# Substitutions in a minibinder against RelE

The target is the bacterial addiction module toxin RelE.

Target sequence: MFAIEFTPEAKDDLGWFKKNERKLILDGIEANLRYEPTVITANRKQLRPNRTAKWELRIDRYRVFYDVTSVVQIVSIEAVGLKLRNKLYFRGKERQL

Starting binder sequence: QITFGQLFLLVAEERGSNPAPPSISKKHKEIFLEVKKIILESGEKDPKILSDLKFFEDIYKDQ

Modelled complex:
């Protein structure tokens, strides 16, 4: 079972969301990343090389970007974004990975 | 050194908690409060751990 860590950037991103949205995102992280976080599923995919993360978890319209250090069983949440009309936003600013 | 996330898992296991159900529950808040007690009583001063403590405290106080 994996420990879940949040970077300072991910904490700031989560602070942008409303209380009910943060709860939904945190529930999705708990449900999907505690076990086998590097197994591809409908909601987990590996990303092409980028500056944000190697992995993406999809929760409804939210996107959780994470890295996994399997040796110590840690999932690092690097950023949390919003997918709106096929564009990705972080704290209200569009960003491409 | 242990992280906040690792301590949270250790406390969860001691309480016999399973991470399925997928929702933030009363059990997660109870685990957090125990983790907070351990951190504060230990005299832990690592800024990362204290930052995580404050972050989750803000989340759980709204429940």
């Amino acid at each position: 079972m994996f420990a879940i860590e949040f970077t300072p950037e991910a904490k700031d991103d989560l602070g942008w969301f409303k209380k009910n949205e943060r709860k939904l995102i945190l529930d999705g992280i708990e449900a999907n990343l505690r076990y086998e976080p590097t197994v591809i599923t409908a909601n987990r995919k590996q990303l092409r090389p980028n500056r944000t993360a190697k992995w993406e978890l999809r929760i409804d319209r939210y996107r959780v970007f994470y890295d996994v250090t399997s040796v110590v069983q840690i999932v690092s949440i690097e950023a949390v974004g919003l997918k709106l009309r096929n564009k990705l936003y972080f704290r209200g600013k569009e960003r491409q990975l | 050194q242990i992280t906040f996330g690792q301590l949270f898992l250790l406390v969860a296991e001691e309480r016999g908690s399973n991470p399925a159900p997928p929702s933030i529950s009363k059990k997660h808040k109870e685990i957090f409060l125990e983790v907070k007690k351990i951190i504060l009583e230990s005299g832990e001063k690592d800024p990362k751990i204290l930052s995580d403590l404050k972050f989750f405290e803000d989340i759980y106080k709204d429940q």

Nothing here was tested at the bench: every structure and every effect on binding is a model's prediction.

## Round 1: P22A/F56W

Binding after P22A/F56W is predicted to be stronger. In the binder's third helix, F56 rests against target F6, and the larger tryptophan keeps that contact while also reaching target L26. Position 22, in a binder loop, stays peripheral: proline grazes target A31, and alanine grazes D27 and A31. The wider nonpolar contact is a plausible cause, but the round cannot separate the two substitutions. Both enter the parent sequence.

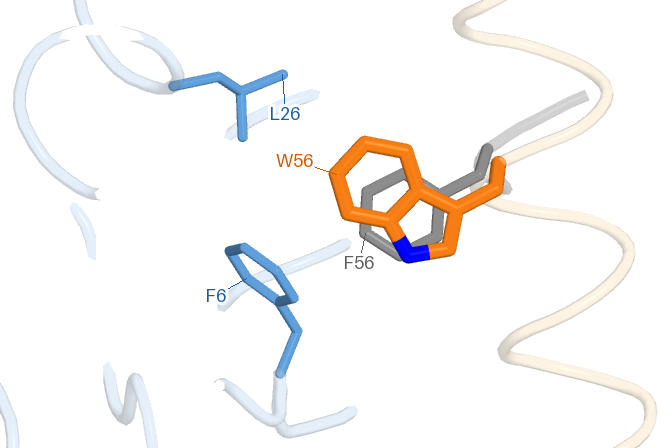
F56W beside target F6 and L26, with the old side chain in gray, the new one in orange and target residues in blue. Only one of the repeated predictions is pictured each time, with dashes for its possible hydrogen bonds; the text counts only contacts that most of the models share.

## Round 2: W56Q

Following W56Q, the modelled complex shows severely impaired binding. Glutamine offers a small polar amide where the indole covered target F6 and L26, probably a poor match for these nonpolar residues. The variant cannot be placed reliably on the target, and W56 stays.

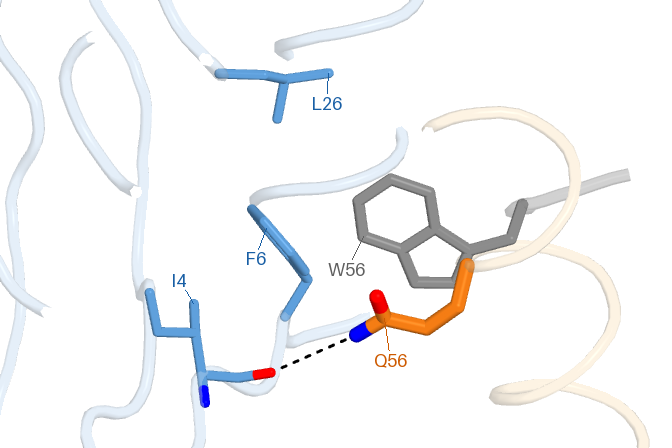
W56Q with target I4, F6 and L26.

## Round 3: L9F

Compared with the parent sequence, L9F is predicted to bind far worse. L9, in the binder's first helix, lies against target M1 and A3. Phenylalanine is also hydrophobic, yet it yields no dependable binding geometry, which suggests that size and shape matter here. Leucine is retained.

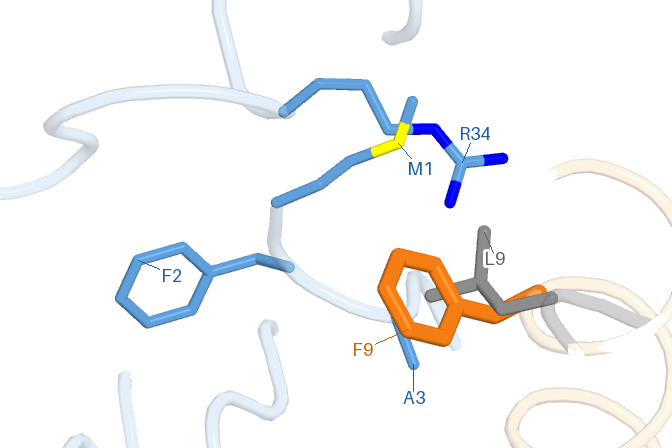
L9F with target M1, F2, A3 and R34.

## Round 4: L9D

With L9D, binding is expected to decrease sharply. Aspartate brings a short, charged side chain to the nonpolar surface of target M1 and A3, where shedding its water would probably be costly. Its position on the target is uncertain, and the substitution is dropped.

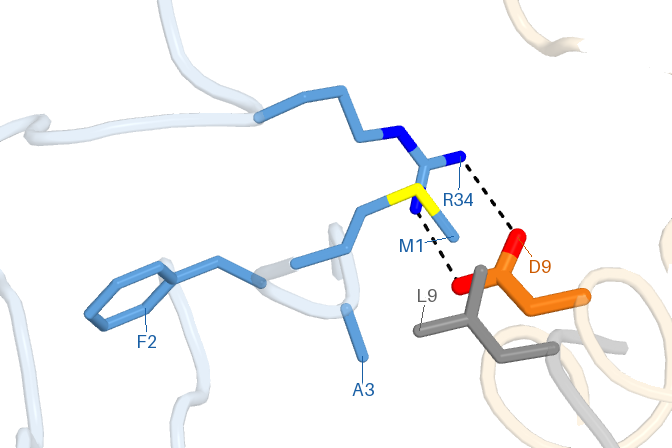
L9D with target M1, F2, A3 and R34.

## Round 5: W56K

The W56K variant is predicted to be held much more loosely than the parent sequence. Lysine has a hydrocarbon stem, but a flexible chain ending in a charge is unlikely to replace a broad ring against target F6 and L26. No reliable complex emerges, so tryptophan remains.

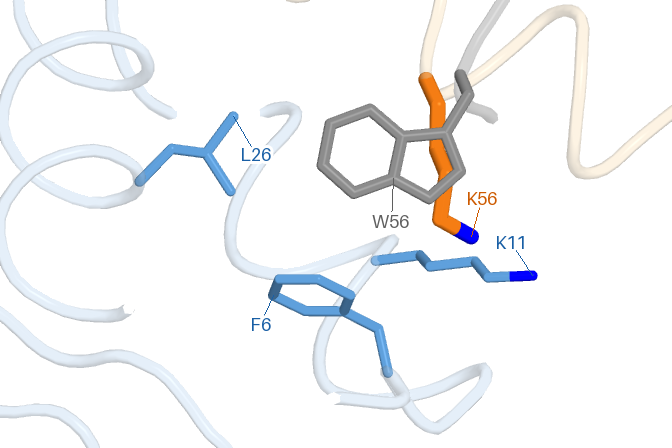
W56K with target F6, K11 and L26.

## Round 6: F55R

Should the binder carry F55R, its predicted affinity falls steeply. F55, in the third helix, nestles against target F6, K11 and L14. Arginine removes the phenyl ring and could bring a positive charge near that of K11, though the variant's placement is too uncertain to show this. F55 is kept.

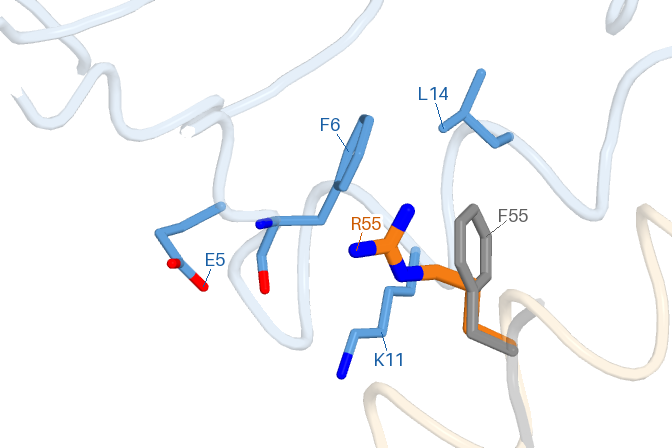
F55R laid onto the earlier design's pose, with target E5, F6, K11 and L14.

## Round 7: F55I

Binding after F55I is computed to be much weaker, with no trustworthy arrangement of the two proteins. Isoleucine preserves nonpolar character, but it is smaller and branches close to the backbone. It may be unable to span target F6, K11 and L14 as the ring does. The parent sequence is unchanged.

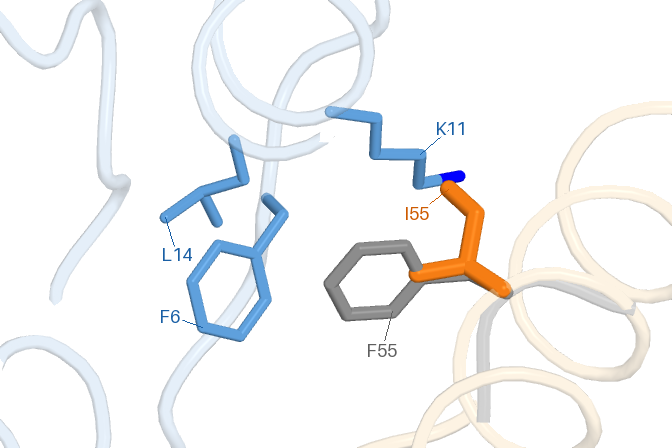
F55I laid onto the earlier design's pose, with target F6, K11 and L14.

## Round 8: L9H

Following L9H, the complex is predicted to show greatly impaired binding, and its geometry is unresolved. Histidine sets a polar ring where leucine meets target M1 and A3. Together with phenylalanine and aspartate, it points to a site that prefers a moderately sized aliphatic side chain. L9 stays.

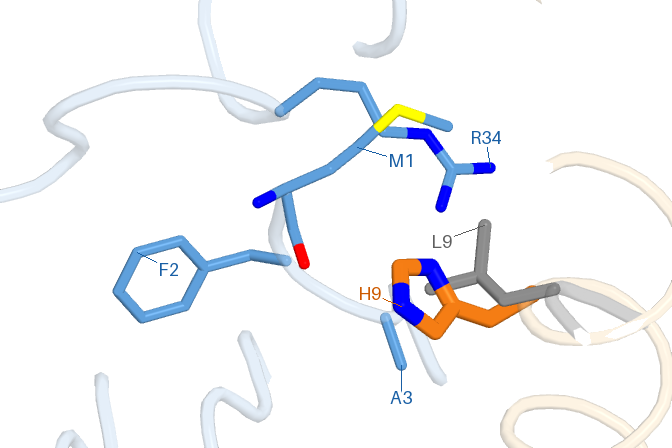
L9H with target M1, F2, A3 and R34.

## Round 9: F55L

Against the parent sequence, F55L fares far worse in predicted binding. Leucine suits a helix better than isoleucine does, yet it too leaves the binder without a reliable placement. The likely requirement against target F6, K11 and L14 is therefore the reach or flat face of the ring. Phenylalanine is retained.

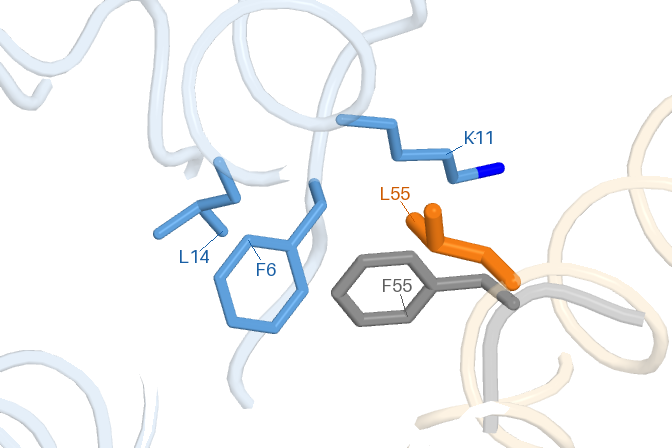
F55L laid onto the earlier design's pose, with target F6, K11 and L14.

## Round 10: N18K

Once N18K is introduced, binding is expected to increase. In the binder loop after the first helix, N18 lies against target M1, whereas lysine only brushes target Y35. A long, charged side chain is generally comfortable at an exposed edge, but these contacts do not explain the gain. K18 joins the parent sequence.

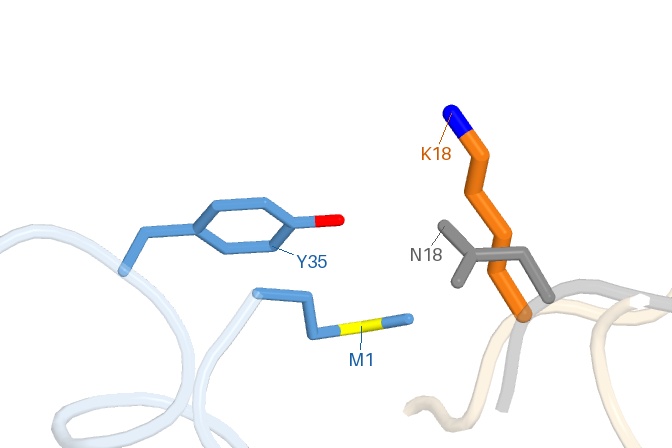
N18K with target M1 and Y35.

## Round 11: H28S/D52N

The H28S/D52N variant is predicted to bind much more loosely. H28, in the binder's second helix, lightly touches target E30, while serine makes no lasting contact. In the third helix, D52 forms a salt bridge with target K11, although it also sits near the like charge of target E5.

Asparagine removes that repulsion but reduces the salt bridge to a hydrogen bond, and binder F55 loses its contact with target F6. The charge pair may be worth more than the repulsion costs, though either substitution could be responsible. Neither is kept.

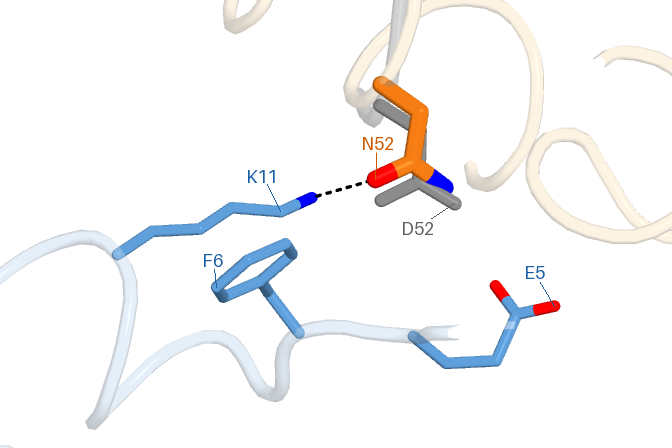
D52N with target E5, F6 and K11.

## Round 12: Q6R/H28A

If the binder carries Q6R/H28A, its affinity is predicted to fall a long way. Q6, in the first helix, skims target A3, E5, V72 and I74. Arginine hydrogen-bonds to the backbone of V72 and lies against I74, while A28 gives up histidine's light contact with target E30.

The binder loop also changes partners. S23 gains a hydrogen bond to target D27 and I24 meets target K23, but P19, P21 and I24 lose contact with target E30, A31 and L26, respectively. New hydrogen bonds thus do not guarantee a better interface. Replacing H28 is common to this round and the previous one, but is isolated in neither. The pair is discarded.

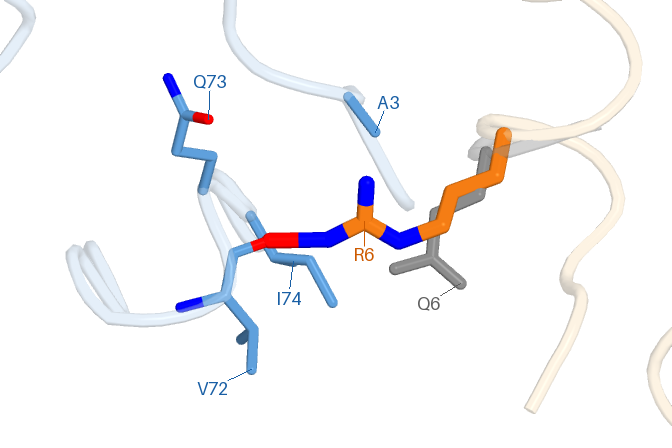
Q6R with target A3, V72, Q73 and I74.

## Round 13: Q6W/L9F

Binding after Q6W/L9F is predicted to be far weaker. Two bulky rings replace the glutamine that skims the target's strands and the leucine against target M1 and A3, and no credible complex results. Since L9F alone already causes a large loss, little can be concluded about W6. Both are rejected.

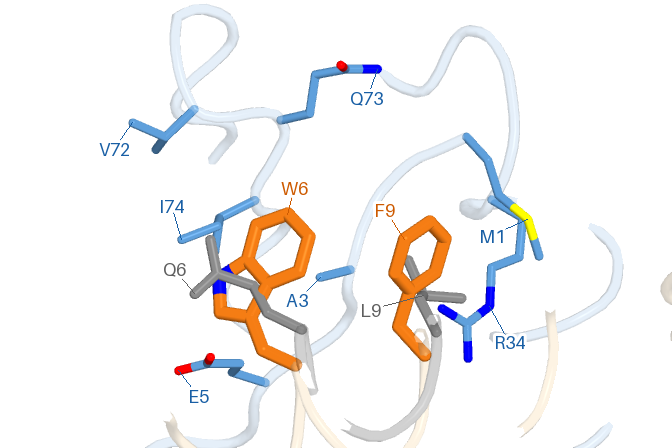
Q6W/L9F with target M1, A3, E5, R34, V72, Q73 and I74.

## Round 14: P21M

Following P21M, the modelled complex shows improved binding. The loop proline rests on target D27 and A31, whereas methionine only grazes E30 and A31. Elsewhere, binder S23 settles against target D27 and H28 against target E30, which binder P19 leaves. Because methionine itself contributes little contact, the gain may come from releasing proline's restraint on the backbone. M21 is carried forward.

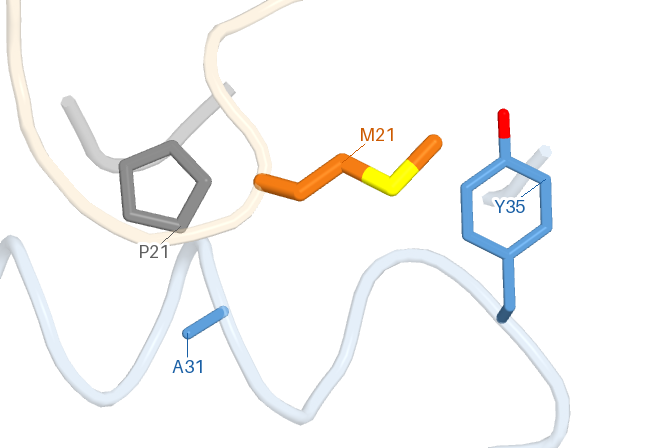
P21M, with the old binder laid onto the new pose, beside target A31 and Y35.

## Round 15: P19L

Relative to the parent sequence, P19L is predicted to bind better. Proline lies against target M1, while leucine touches M1, E30 and R34 only lightly. The larger changes involve its neighbors: binder K18 gains a backbone hydrogen bond to target R34, and M21 now reaches target I4 and F6.

In exchange, binder S23 and I24 lose their interactions with target D27, and F55 loses contact with target F6. Leucine appears to favor a loop arrangement that seats methionine on nonpolar surface. L19 enters the parent sequence.

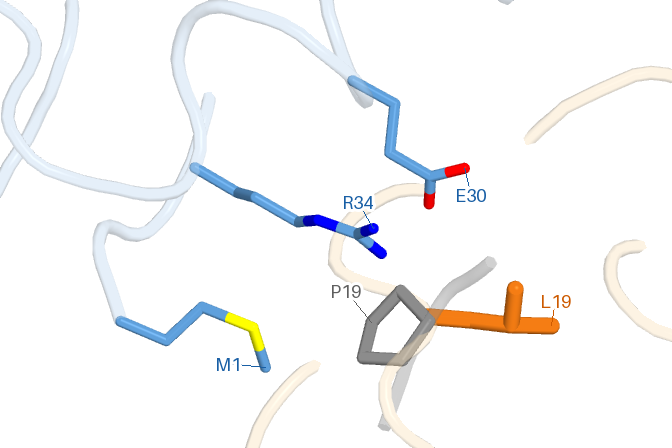
P19L with target M1, E30 and R34.

## Round 16: F55A/W56L

With F55A/W56L, binding is expected to decrease drastically. Both aromatic rings are removed, F55 from target K11 and L14, and W56 from target F6 and L26. The smaller replacements probably cannot cover this surface, and the binder has no well-defined position. The loss cannot be divided between the substitutions, and neither is adopted.

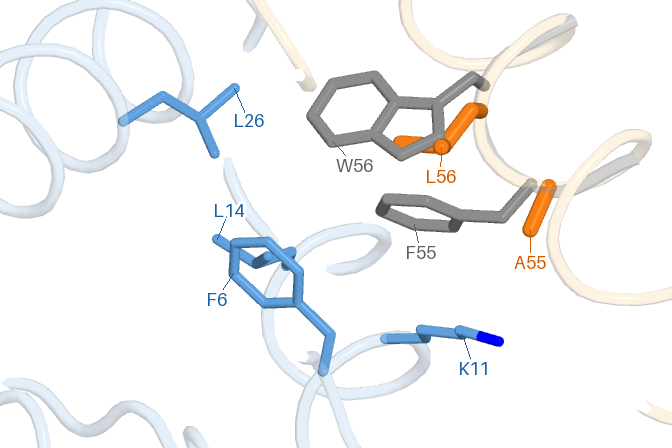
F55A/W56L laid onto the earlier design's pose, with target F6, K11, L14 and L26.

## Round 17: L19R

The L19R variant is predicted to be much more loosely bound. Arginine trades leucine's light contacts with target M1, E30 and R34 for a glancing one with Y35. Binder K18 and A20 lose their backbone hydrogen bonds to target R34 and E30, and M21 leaves target I4.

New contacts of binder L9, A20 and S23 with target F2, Y35 and D27, respectively, apparently do not compensate. Simply lacking proline is therefore not enough, and the side chain at 19 seems to help set the loop's path. Leucine stays.

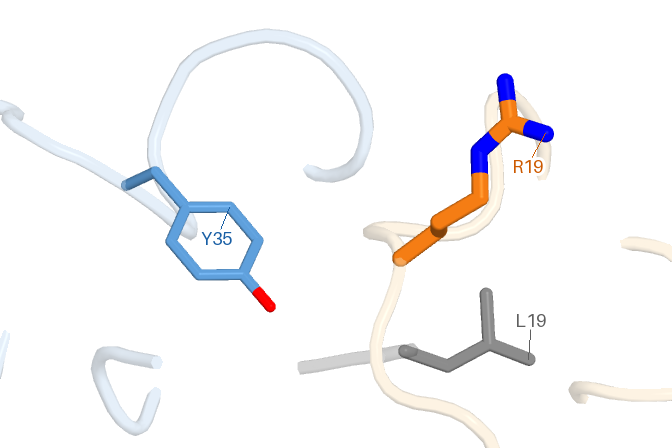
L19R, with the old binder laid onto the new pose, beside target Y35.

## Round 18: D52E

Should the binder carry D52E, its computed affinity drops sharply. Glutamate keeps the charge but adds a methylene group, which might misalign the salt bridge to target K11 or bring the carboxylate closer to target E5. The complex is too uncertain to distinguish these possibilities. D52 is retained.

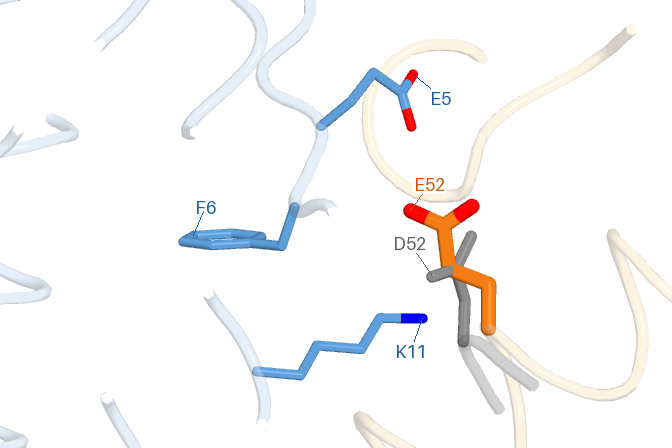
D52E laid onto the earlier design's pose, with target E5, F6 and K11.

## Round 19: W56F

Binding after W56F is predicted to be much weaker, and the binder can no longer be placed with confidence. Phenylalanine reached target F6 in the starting design, whereas tryptophan covers both F6 and L26. This reversal isolates the value of tryptophan in the present sequence, although it does not settle what P22A contributed in round 1. W56 is kept.

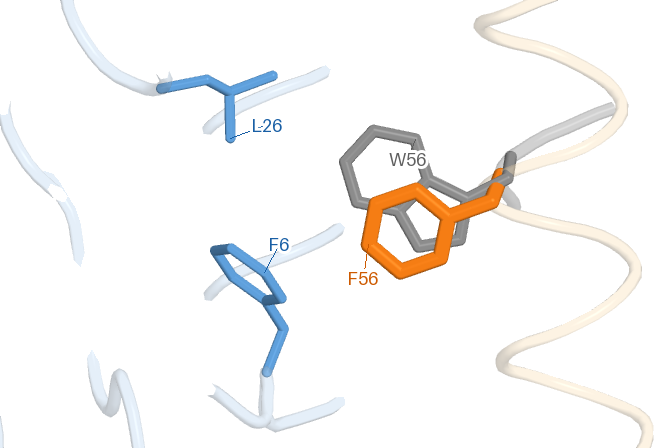
W56F with target F6 and L26.

## The final design

The best design is the one reached in round 15, carrying N18K/P19L/P21M/P22A/F56W. It is predicted to bind far better than the starting binder, and its interface is modelled with confidence.

Final binder sequence: QITFGQLFLLVAEERGSKLAMASISKKHKEIFLEVKKIILESGEKDPKILSDLKFWEDIYKDQ

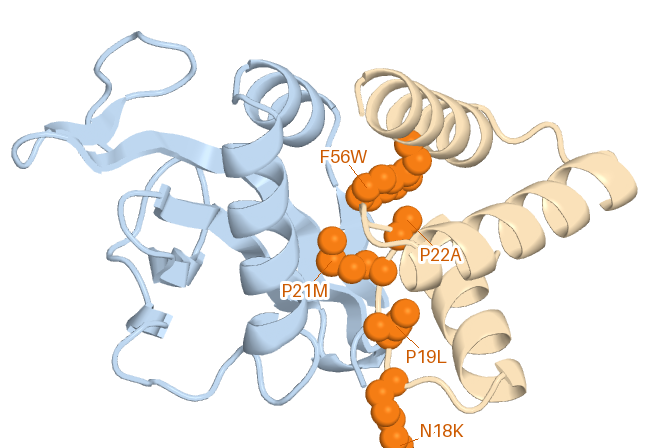
The whole final complex, with the target in pale blue, the binder in pale orange and the side chains that differ from the start as orange spheres.

## What this target wants from a binder

The predictions favor close-fitting nonpolar side chains at the heart of the interface: tryptophan at binder position 56 against target F6 and L26, phenylalanine at 55 against target K11 and L14, and leucine at 9 against target M1 and A3. They disfavor smaller or polar residues at 55 and 56, and rings or a negative charge at 9.

In the binder loop, they favor lysine at 18, leucine rather than proline or arginine at 19, and methionine at 21. In the final model, M21 lies against target I4, F6, L26, I29 and E30, while backbone hydrogen bonds tie binder K18 to target R34, and A20 and M21 to target E30.

Among the polar contacts, the predictions favor aspartate at binder 52, paired with target K11, where even glutamate is poorly tolerated. H28, hydrogen-bonded to target E30, is worth keeping on less direct evidence. Binder T3 and G5 hydrogen-bond to target E5, S51 does so to target K11, and D62 forms a salt bridge with target R22, but these positions were never varied. Above all, the predictions warn against assuming that a similar residue will serve: at positions 9, 52, 55 and 56, even conservative substitutions bring large losses.